The site on FabG, a 3-oxoacyl-[acyl-carrier-protein] reductase from a Moraxellaceae bacterium, poses a mixed chemical problem. A largely hydrophobic strand lies beside a helix in which aliphatic and acidic side chains mingle, with polar loops at the edges. A binder must cover nonpolar surface while compensating any polar groups it takes out of water.

Target sequence: MTKSMAREMARKNILVNAIAPGFIQTEMTDILPEEVKLEMLKNIPLQRFGSPNDIADAVEFLISDKASYITGQVLSVNGGFYM

Starting nanobody (VHH) sequence: QVQLVESGGGLVQPGGSLRLSCAASGSLSDNGYMGWYRQAPGKQRELVAHISIAGRIVYADSVKGRFTISRDNAKNTVYLQMNSLKPEDTAVYYCNELVYDSYDGMIVIRRDDDSWGQGTQVTVSS

Co-folded model of the target and the binder:
């Protein structure tokens, strides 16, 4: 979907990208028992949850002029979780 | 689509100040960034400053310490206070709203590089 939408919108000079977040620390994750958090962290190479700031920083990059030749991409912001 | 109208530009001497306004004709999105951009003749458009609904602010390095972005949600208006203006700040200034949505667990970001308004001219000249 992101790639198809990016192709159509490129004719109108509209860039389309997506962010795929991993595990993001929230108030809900803060109440989890420590052993549950450690189990979730096993599969995150950076050994920490992401923060809302990590996602916001990626959004800020994709909307910046430094990303003006980037479209149709999915940026995983997941501490290496997916692989 | 919200219509955005820029105003407040003008001719000013170096060291002077101007305050730009970006008034929205409809409700601003809860899931987006409002930004000020500028384009000098013969140059690419560049980000000057942006502010998220959550209050996160980013400035271009060239304007840090001199420019301040703010928003007034009650008036659907975003402001850019420009102090200590330099000739290199001469450009047409535009505002734009960059909206993002969640879709299937992903955040989808659309950036319209071709649908800009008239802008407001800022000229800094001695």
């Amino acid at each position: 979907m992101t790639k198809s939408m990016a192709r159509e919108m490129a004719r109108k000079n509209i860039l389309v990208n997506a962010i795929a977040p991993g595990f993001i620390q929230t108030e809900m994750t803060d109440i989890l028992p420590e052993e549950v958090k450690l189990e979730m962290l096993k599969n995150i190479p950076l050994q920490r949850f992401g923060s809302p700031n990590d996602i916001a920083d990626a959004v800020e990059f994709l909307i910046s002029d430094k990303a003006s030749y980037i479209t149709g991409q999915v940026l995983s912001v997941n501490g290496g979780f997916y692989m | 689509q919200v219509q955005l109208v820029e105003s407040g530009g003008g001719l000013v001497q170096p060291g002077g100040s101007l305050r730009l306004s970006c008034a929205a004709s409809g409700s601003l999105s809860d899931n987006g960034y409002m930004g000020w951009y500028r384009q000098a003749p013969g140059k690419q458009r560049e980000l000057v400053a942006h502010i998220s609904i959550a209050g996160r602010i980013v400035y271009a390095d060239s304007v840090k310490g001199r420019f301040t972005i703010s928003r007034d949600n009650a008036k659907n208006t975003v402001y850019l206070q420009m102090n200590s203006l330099k000739p290199e700040d001469t450009a047409v200034y535009y505002c734009n709203e960059l909206v993002y949505d969640s879709y299937d667990g992903m955040i989808v970001i659309r950036r319209d590089d071709d649908s800009w308004g008239q802008g407001t001219q800022v000229t800094v000249s001695s």

Residues are numbered sequentially along each chain, not by an antibody scheme. All structures and binding outcomes here are computed, and none is measured. Each trial applies its substitutions to the baseline, the best design so far.

## Trial 1

I109V+D113Y leaves predicted binding unchanged. In the binder's CDR3 loop, it shortens an aliphatic side chain and replaces an acid with an aromatic ring. Neither the starting design nor the variant is placed confidently on the target, so contacts cannot be compared.

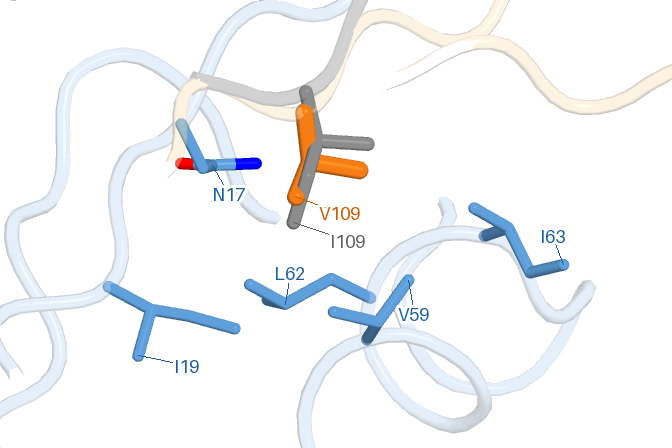
Binder I109V is shown with target Asn17, Ile19, Val59, Leu62 and Ile63, with the old side chain gray, the new one orange and target residues blue. Only one of the repeated predictions is pictured each time, with dashes for its possible hydrogen bonds; only those that persist from model to model count as bonds in the text.

## Trial 2

With R56L+I109F, the design scores about level with the baseline. CDR2 loses a positive charge and CDR3 gains a ring, but the more hydrophobic binder still has no reliable position on the target.

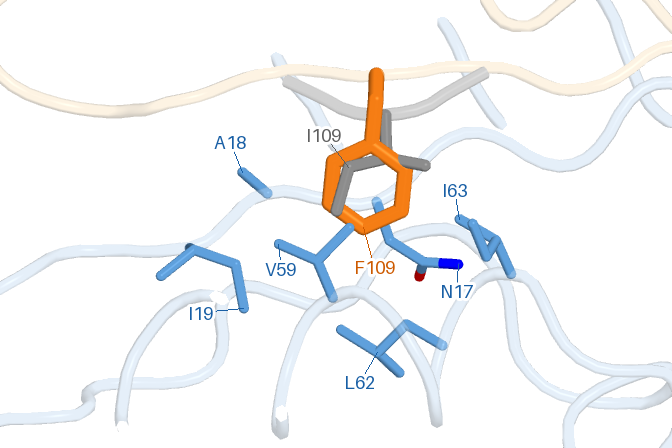
Binder I109F is shown with target Asn17, Ile19, Val59 and Leu62.

## Trial 3

Predicted binding is unchanged by Y100W. A larger indole replaces a phenol in CDR3, and the docking geometry remains uncertain.

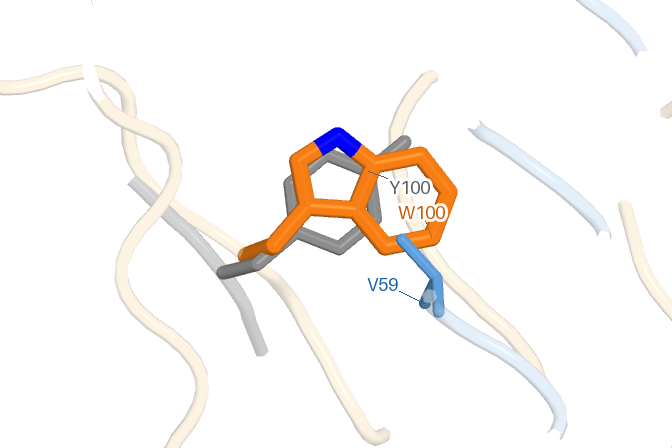
Binder Y100W is shown with target Val59.

## Trial 4

R56H+D112K scores below the baseline. It puts a mostly neutral ring in place of a CDR2 cation and reverses a charge in CDR3. Without a dependable pose, contacts cannot explain the decline.

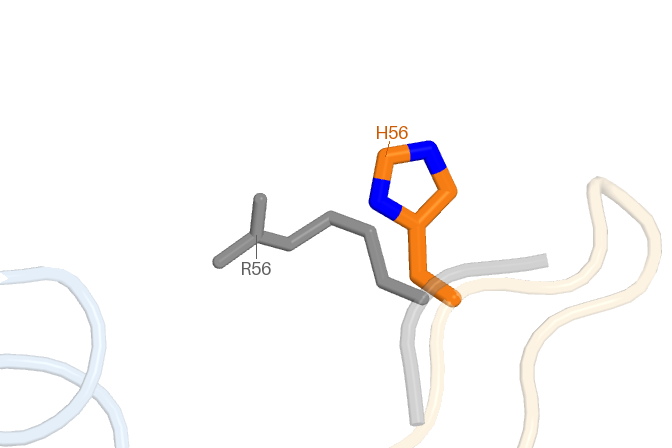
Binder R56H is shown with the old binder laid onto the new pose and no target residue close enough to draw.

## Trial 5

M106I+I107V reduces predicted binding. Both CDR3 positions stay hydrophobic while changing shape, and the complex is too uncertain to suggest a cause. The starting design remains the baseline.

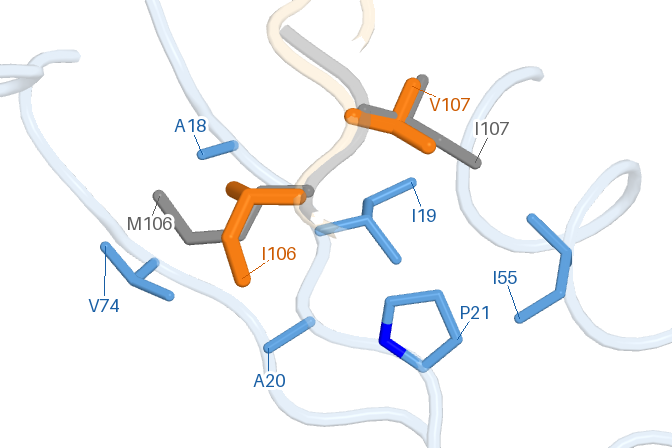
Binder M106I+I107V is shown with target Ala18, Ile19, Ala20, Pro21, Ile55 and Val74.

## Trial 6

L98K+R110V greatly improves predicted binding, and both CDR3 substitutions are carried forward. The binder now adopts a well-defined pose, with its Lys98 against Ile63 of the target helix and its Val110 against Val16 of the target strand.

In this baseline, binder Ile109, Arg111 and Asp113 form backbone-to-backbone hydrogen bonds with target Asn17, Leu15 and Asn13, respectively, as paired strands do. Valine favors an extended backbone and suits a nonpolar neighbor, so it may support this pairing better than arginine. Lysine can also pack through its methylene groups, however, and neither substitution is isolated.

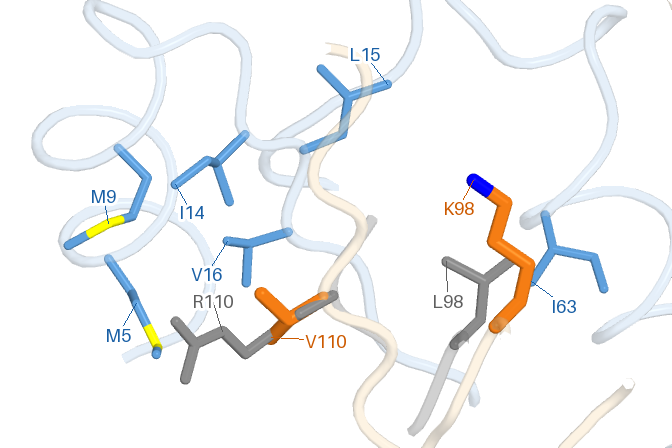
Binder L98K+R110V is shown with target Met5, Met9, Ile14, Leu15, Val16 and Ile63.

## Trial 7

R111K scores below the baseline. Binder Arg111 rests on target Leu15 and Ile63 and hydrogen-bonds to the backbone of target Leu62, Ile63 and Ser64. Lysine keeps the packing and strand pairing but loses the bond to Leu62. Arginine's broad guanidinium group probably spans the carbonyls at this helix end better than a single ammonium group does.

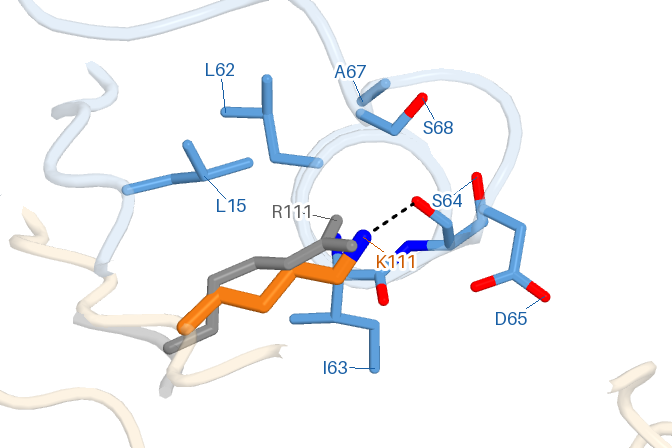
Binder R111K is shown with target Leu15, Leu62, Ile63, Ser64 and Asp65.

## Trial 8

Predicted binding is sharply reduced by Y33F+D112W. In the baseline, Tyr33 of CDR1 hydrogen-bonds to target Glu60 and lies against Glu60 and Ile63, while Asp112 of CDR3 contacts target Ile14. The variant can no longer be placed reliably. Removal of the tyrosine hydroxyl, the bulk of tryptophan, or both could be responsible.

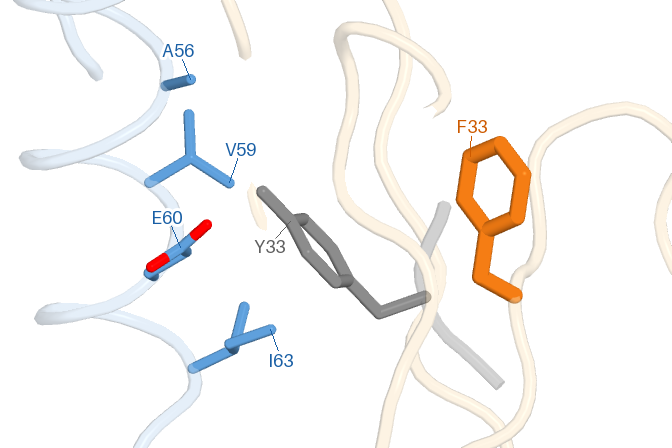
Binder Y33F is shown with target Ala56, Val59, Glu60 and Ile63.

## Trial 9

I109V+D113Y, applied to the current baseline, reduces predicted binding. Both binder positions keep their backbone hydrogen bonds. Val109 meets target Val59 and Leu62 instead of Ile19, and Tyr113 adds packing against target Asn13, Leu15 and Ser68.

Between them, binder Val110 loses its contact with target Val16, and binder Arg111 loses its bond to target Leu62 while gaining a salt bridge to target Asp65. The new contacts may come at the expense of the fit along the rest of the strand.

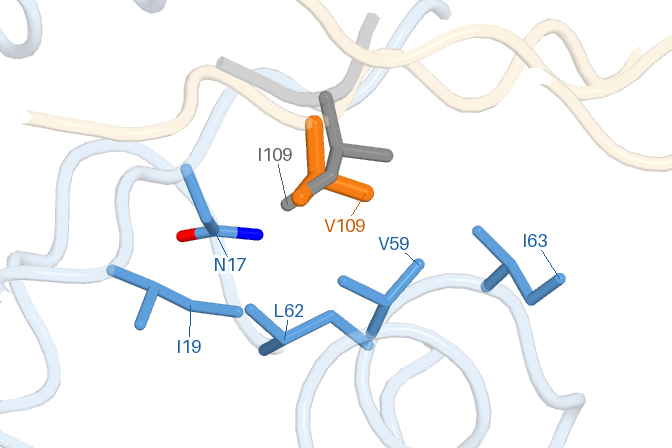
Binder I109V is shown with target Asn17, Ile19, Val59, Leu62 and Ile63.

## Trial 10

With I109L, the design scores below the baseline. Binder Leu109 keeps the backbone bond to target Asn17 and the contact with Ile19, and also reaches target Val59 and Leu62. Elsewhere, binder Tyr33 loses its hydrogen bond to target Glu60. Moving the side-chain branch may shift the binder enough to sacrifice that polar contact.

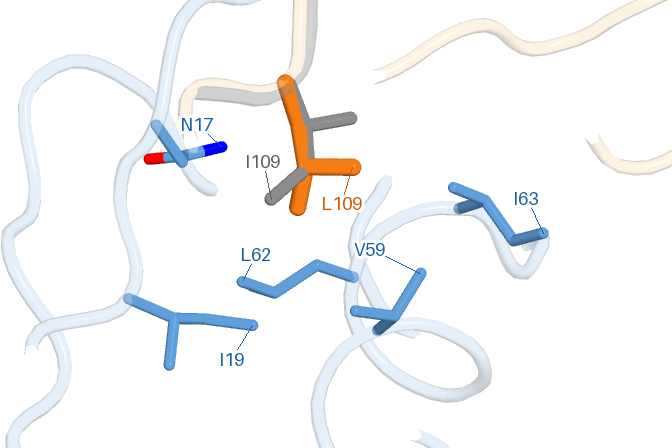
Binder I109L is shown with target Asn17, Ile19, Val59, Leu62 and Ile63.

## Trial 11

I109V alone leaves predicted binding essentially unchanged, and the baseline keeps Ile109. Valine preserves the bond to target Asn17 and exchanges packing on target Ile19 for Leu62. It shares isoleucine's beta branch, which may explain why it is tolerated better than leucine. This result also implicates D113Y, alone or through the combination, in the decline in trial 9.

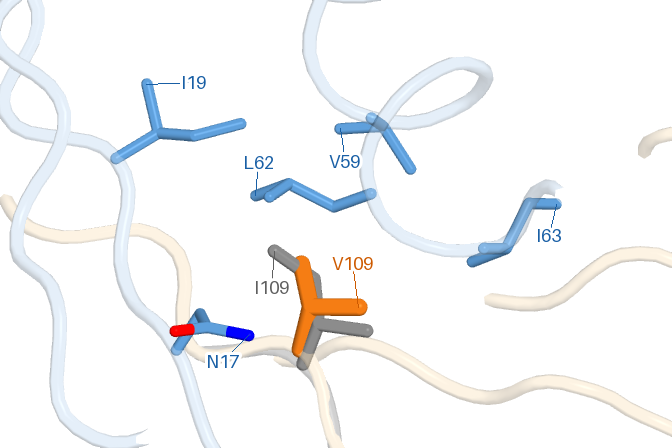
Binder I109V is shown with target Asn17, Ile19, Val59, Leu62 and Ile63.

## Trial 12

Y33R+R56Y scores far below the baseline. Before the change, Arg56 of CDR2 forms salt bridges with target Asp57 and Glu60, hydrogen-bonds to Asn53, and lies against Ala56 and Glu60. Binder Tyr33 engages the same Glu60. Swapping the two residue types preserves net charge but leaves no trustworthy pose, suggesting that the placement of these groups along the acidic helix matters.

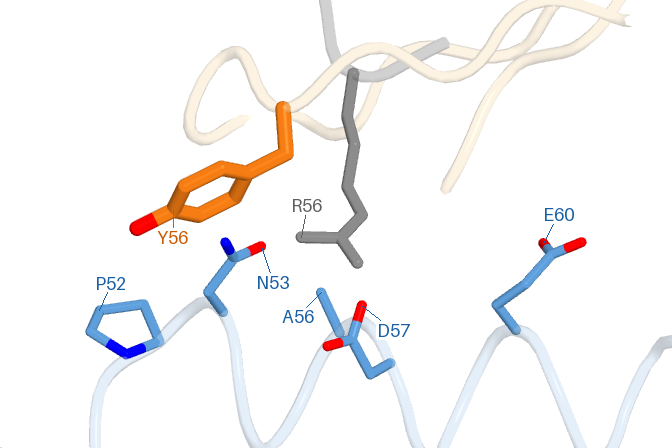
Binder R56Y is shown with target Asn53, Ala56, Asp57 and Glu60.

## Trial 13

K98I+D113L improves predicted binding, and both substitutions enter the baseline. Binder Ile98 contacts target Ile63 as lysine did, but without a charge. Binder Leu113 retains the backbone bond to target Asn13 and adds packing against Asn13 and Leu15, while binder Ile109 gains a contact with target Val59.

Aliphatic side chains plausibly cover these surfaces at a lower desolvation cost than charged ones, although the share of each substitution is unknown. Tyrosine at 113 also added packing in trial 9, without benefit, so size and shape probably matter too.

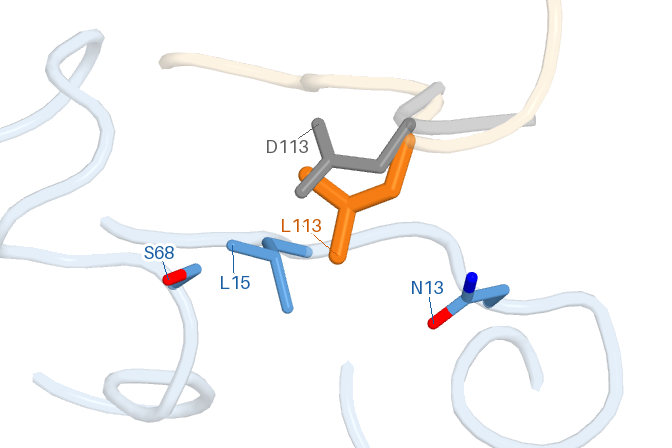
Binder D113L is shown with target Asn13, Leu15 and Ser68.

## Trial 14

Predicted binding is greatly reduced by I109V+D112N. Binder Val109 keeps its contacts with target Asn17 and Leu62 but loses Val59, and binder Asn112 touches target Ile14 as aspartate did. These small differences do not explain so large a drop. The earlier tolerance of I109V casts suspicion on D112N, but the baseline has changed since then.

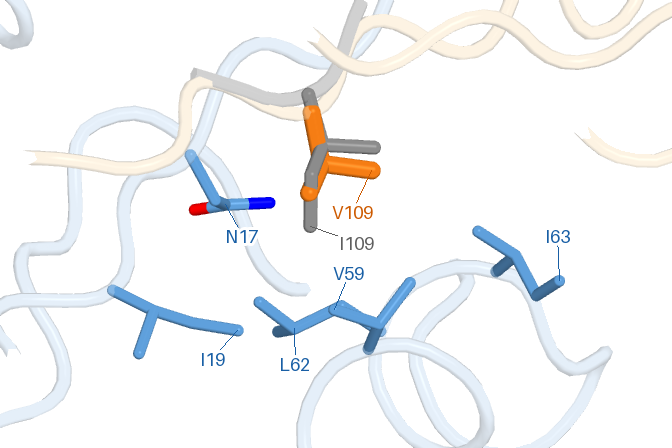
Binder I109V is shown with target Asn17, Ile19, Val59, Leu62 and Ile63.

## Trial 15

V110W+R111K scores below the baseline. Binder Trp110 keeps target Val16 and extends to target Met5 and Ile14. Binder Lys111 retains the contacts that arginine makes in this baseline, including a salt bridge to target Asp65. The contacts do not account for the loss, and since R111K was unfavorable alone, tryptophan cannot be singled out.

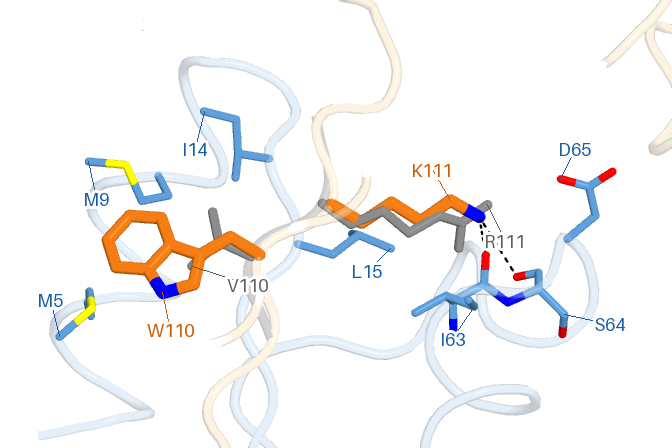
Binder V110W+R111K is shown with target Met5, Ile14, Leu15, Ile63, Ser64 and Asp65.

## Trial 16

R56H sharply reduces predicted binding. Binder His56 makes no persistent target contact, giving up arginine's salt bridges to target Asp57 and Glu60 and its hydrogen bond to Asn53. Binder Tyr33 also loses its hold on target Glu60 and Ile63, while binder Val58 comes against Glu60. Histidine is shorter and mostly uncharged, so arginine's reach and charge appear to secure both CDR2 and the neighboring tyrosine on the helix.

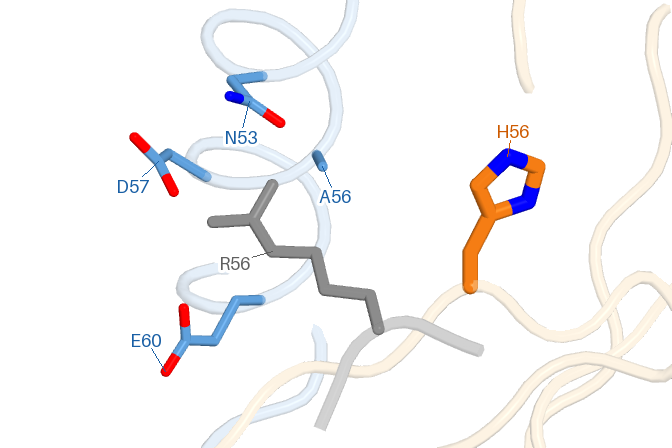
Binder R56H is shown with target Asn53, Ala56, Asp57 and Glu60.

## Trial 17

With I109S+R111Q, the design scores far below the baseline. Binder Ile109 had covered target Val59 and Leu62, and binder Arg111 had engaged the target's helix end and Asp65. The variant's pose is uncertain. Serine offers little nonpolar surface and glutamine has no charge, so either could loosen CDR3.

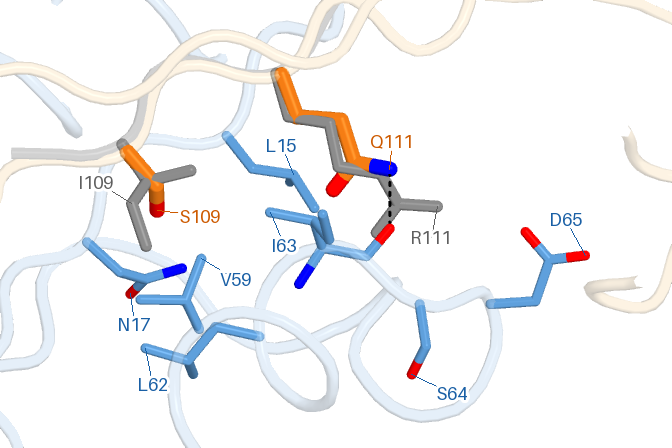
Binder I109S+R111Q is shown with target Leu15, Asn17, Val59, Leu62, Ile63 and Asp65.

## Trial 18

I53S scores above the baseline and is carried forward. Neither isoleucine nor serine at this CDR2 position touches the target consistently, so direct contacts do not explain the gain. A small polar residue might better suit solvent exposure or the shape of the loop bearing binder Arg56.

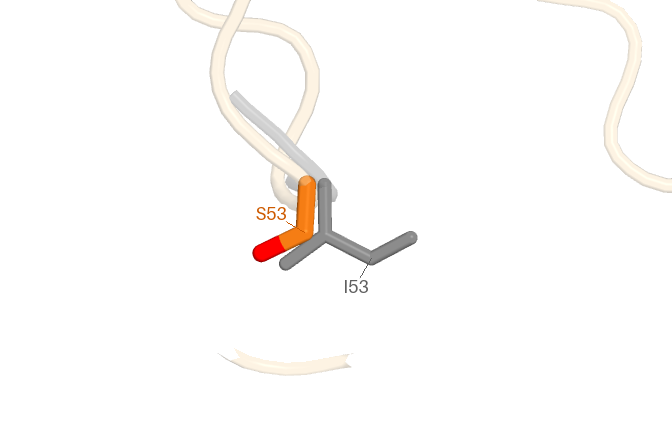
Binder I53S is shown with no target residue close enough to draw.

## Trial 19

V110Y+L113D greatly reduces predicted binding. Binder Tyr110 adds target Met5 to its contact with Val16, and binder Arg56 gains packing against target Glu60. Binder Asp113 keeps the backbone bond to target Asn13 but loses leucine's packing on Asn13 and Leu15. That loss, an oversized residue at 110, or both may underlie the result.

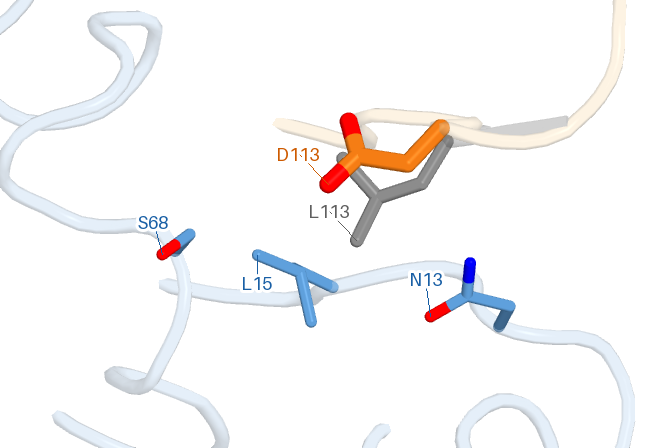
Binder L113D is shown with target Asn13, Leu15 and Ser68.

## What the predictions favor

The best design comes from trial 18. It carries I53S+L98I+R110V+D113L relative to the start, scores far above it, and has a confidently predicted interface.

Final sequence: QVQLVESGGGLVQPGGSLRLSCAASGSLSDNGYMGWYRQAPGKQRELVAHISSAGRIVYADSVKGRFTISRDNAKNTVYLQMNSLKPEDTAVYYCNEIVYDSYDGMIVIVRDLDSWGQGTQVTVSS

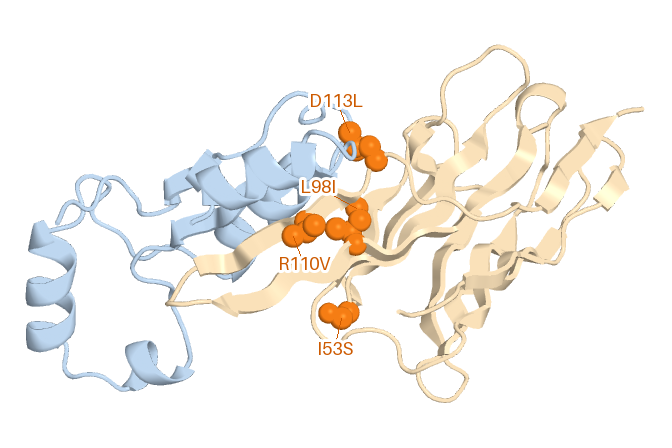
The final complex shows the target in pale blue and the binder in pale orange, with side chains that differ from the start as orange spheres.

The predictions favor a CDR3 that pairs with the target strand and its adjoining loop, joining the backbones of binder Ile107, Ile109, Arg111 and Leu113 to target Ile19, Asn17, Leu15 and Asn13. Moderately sized aliphatic side chains cover the surrounding surface: binder Ile109 on target Val59 and Leu62, Val110 on target Val16, Leu113 on target Leu15, and Ile98 on target Ile63. Support for the last three comes only from paired substitutions. Binder His50, Tyr100, Tyr103, Met106 and Asp114 add contacts whose importance is untested in this pose.

Along the helix, the predictions favor binder Arg56 at target Asp57 and Glu60, and binder Arg111 at the backbone of the helix end, each supported by a single substitution. They also favor serine over isoleucine at binder position 53 and, less conclusively, keeping the hydrogen-bonding Tyr33 and the acidic Asp112.

The binder changes to avoid are shorter replacements for either arginine and leucine at 109. Aromatic residues at 110, 112 or 113 and serine at 109 are suspect, though each was tried only in combination. Extra contacts alone do not ensure better predicted binding, since several variants touch more of the target and still score below their baseline.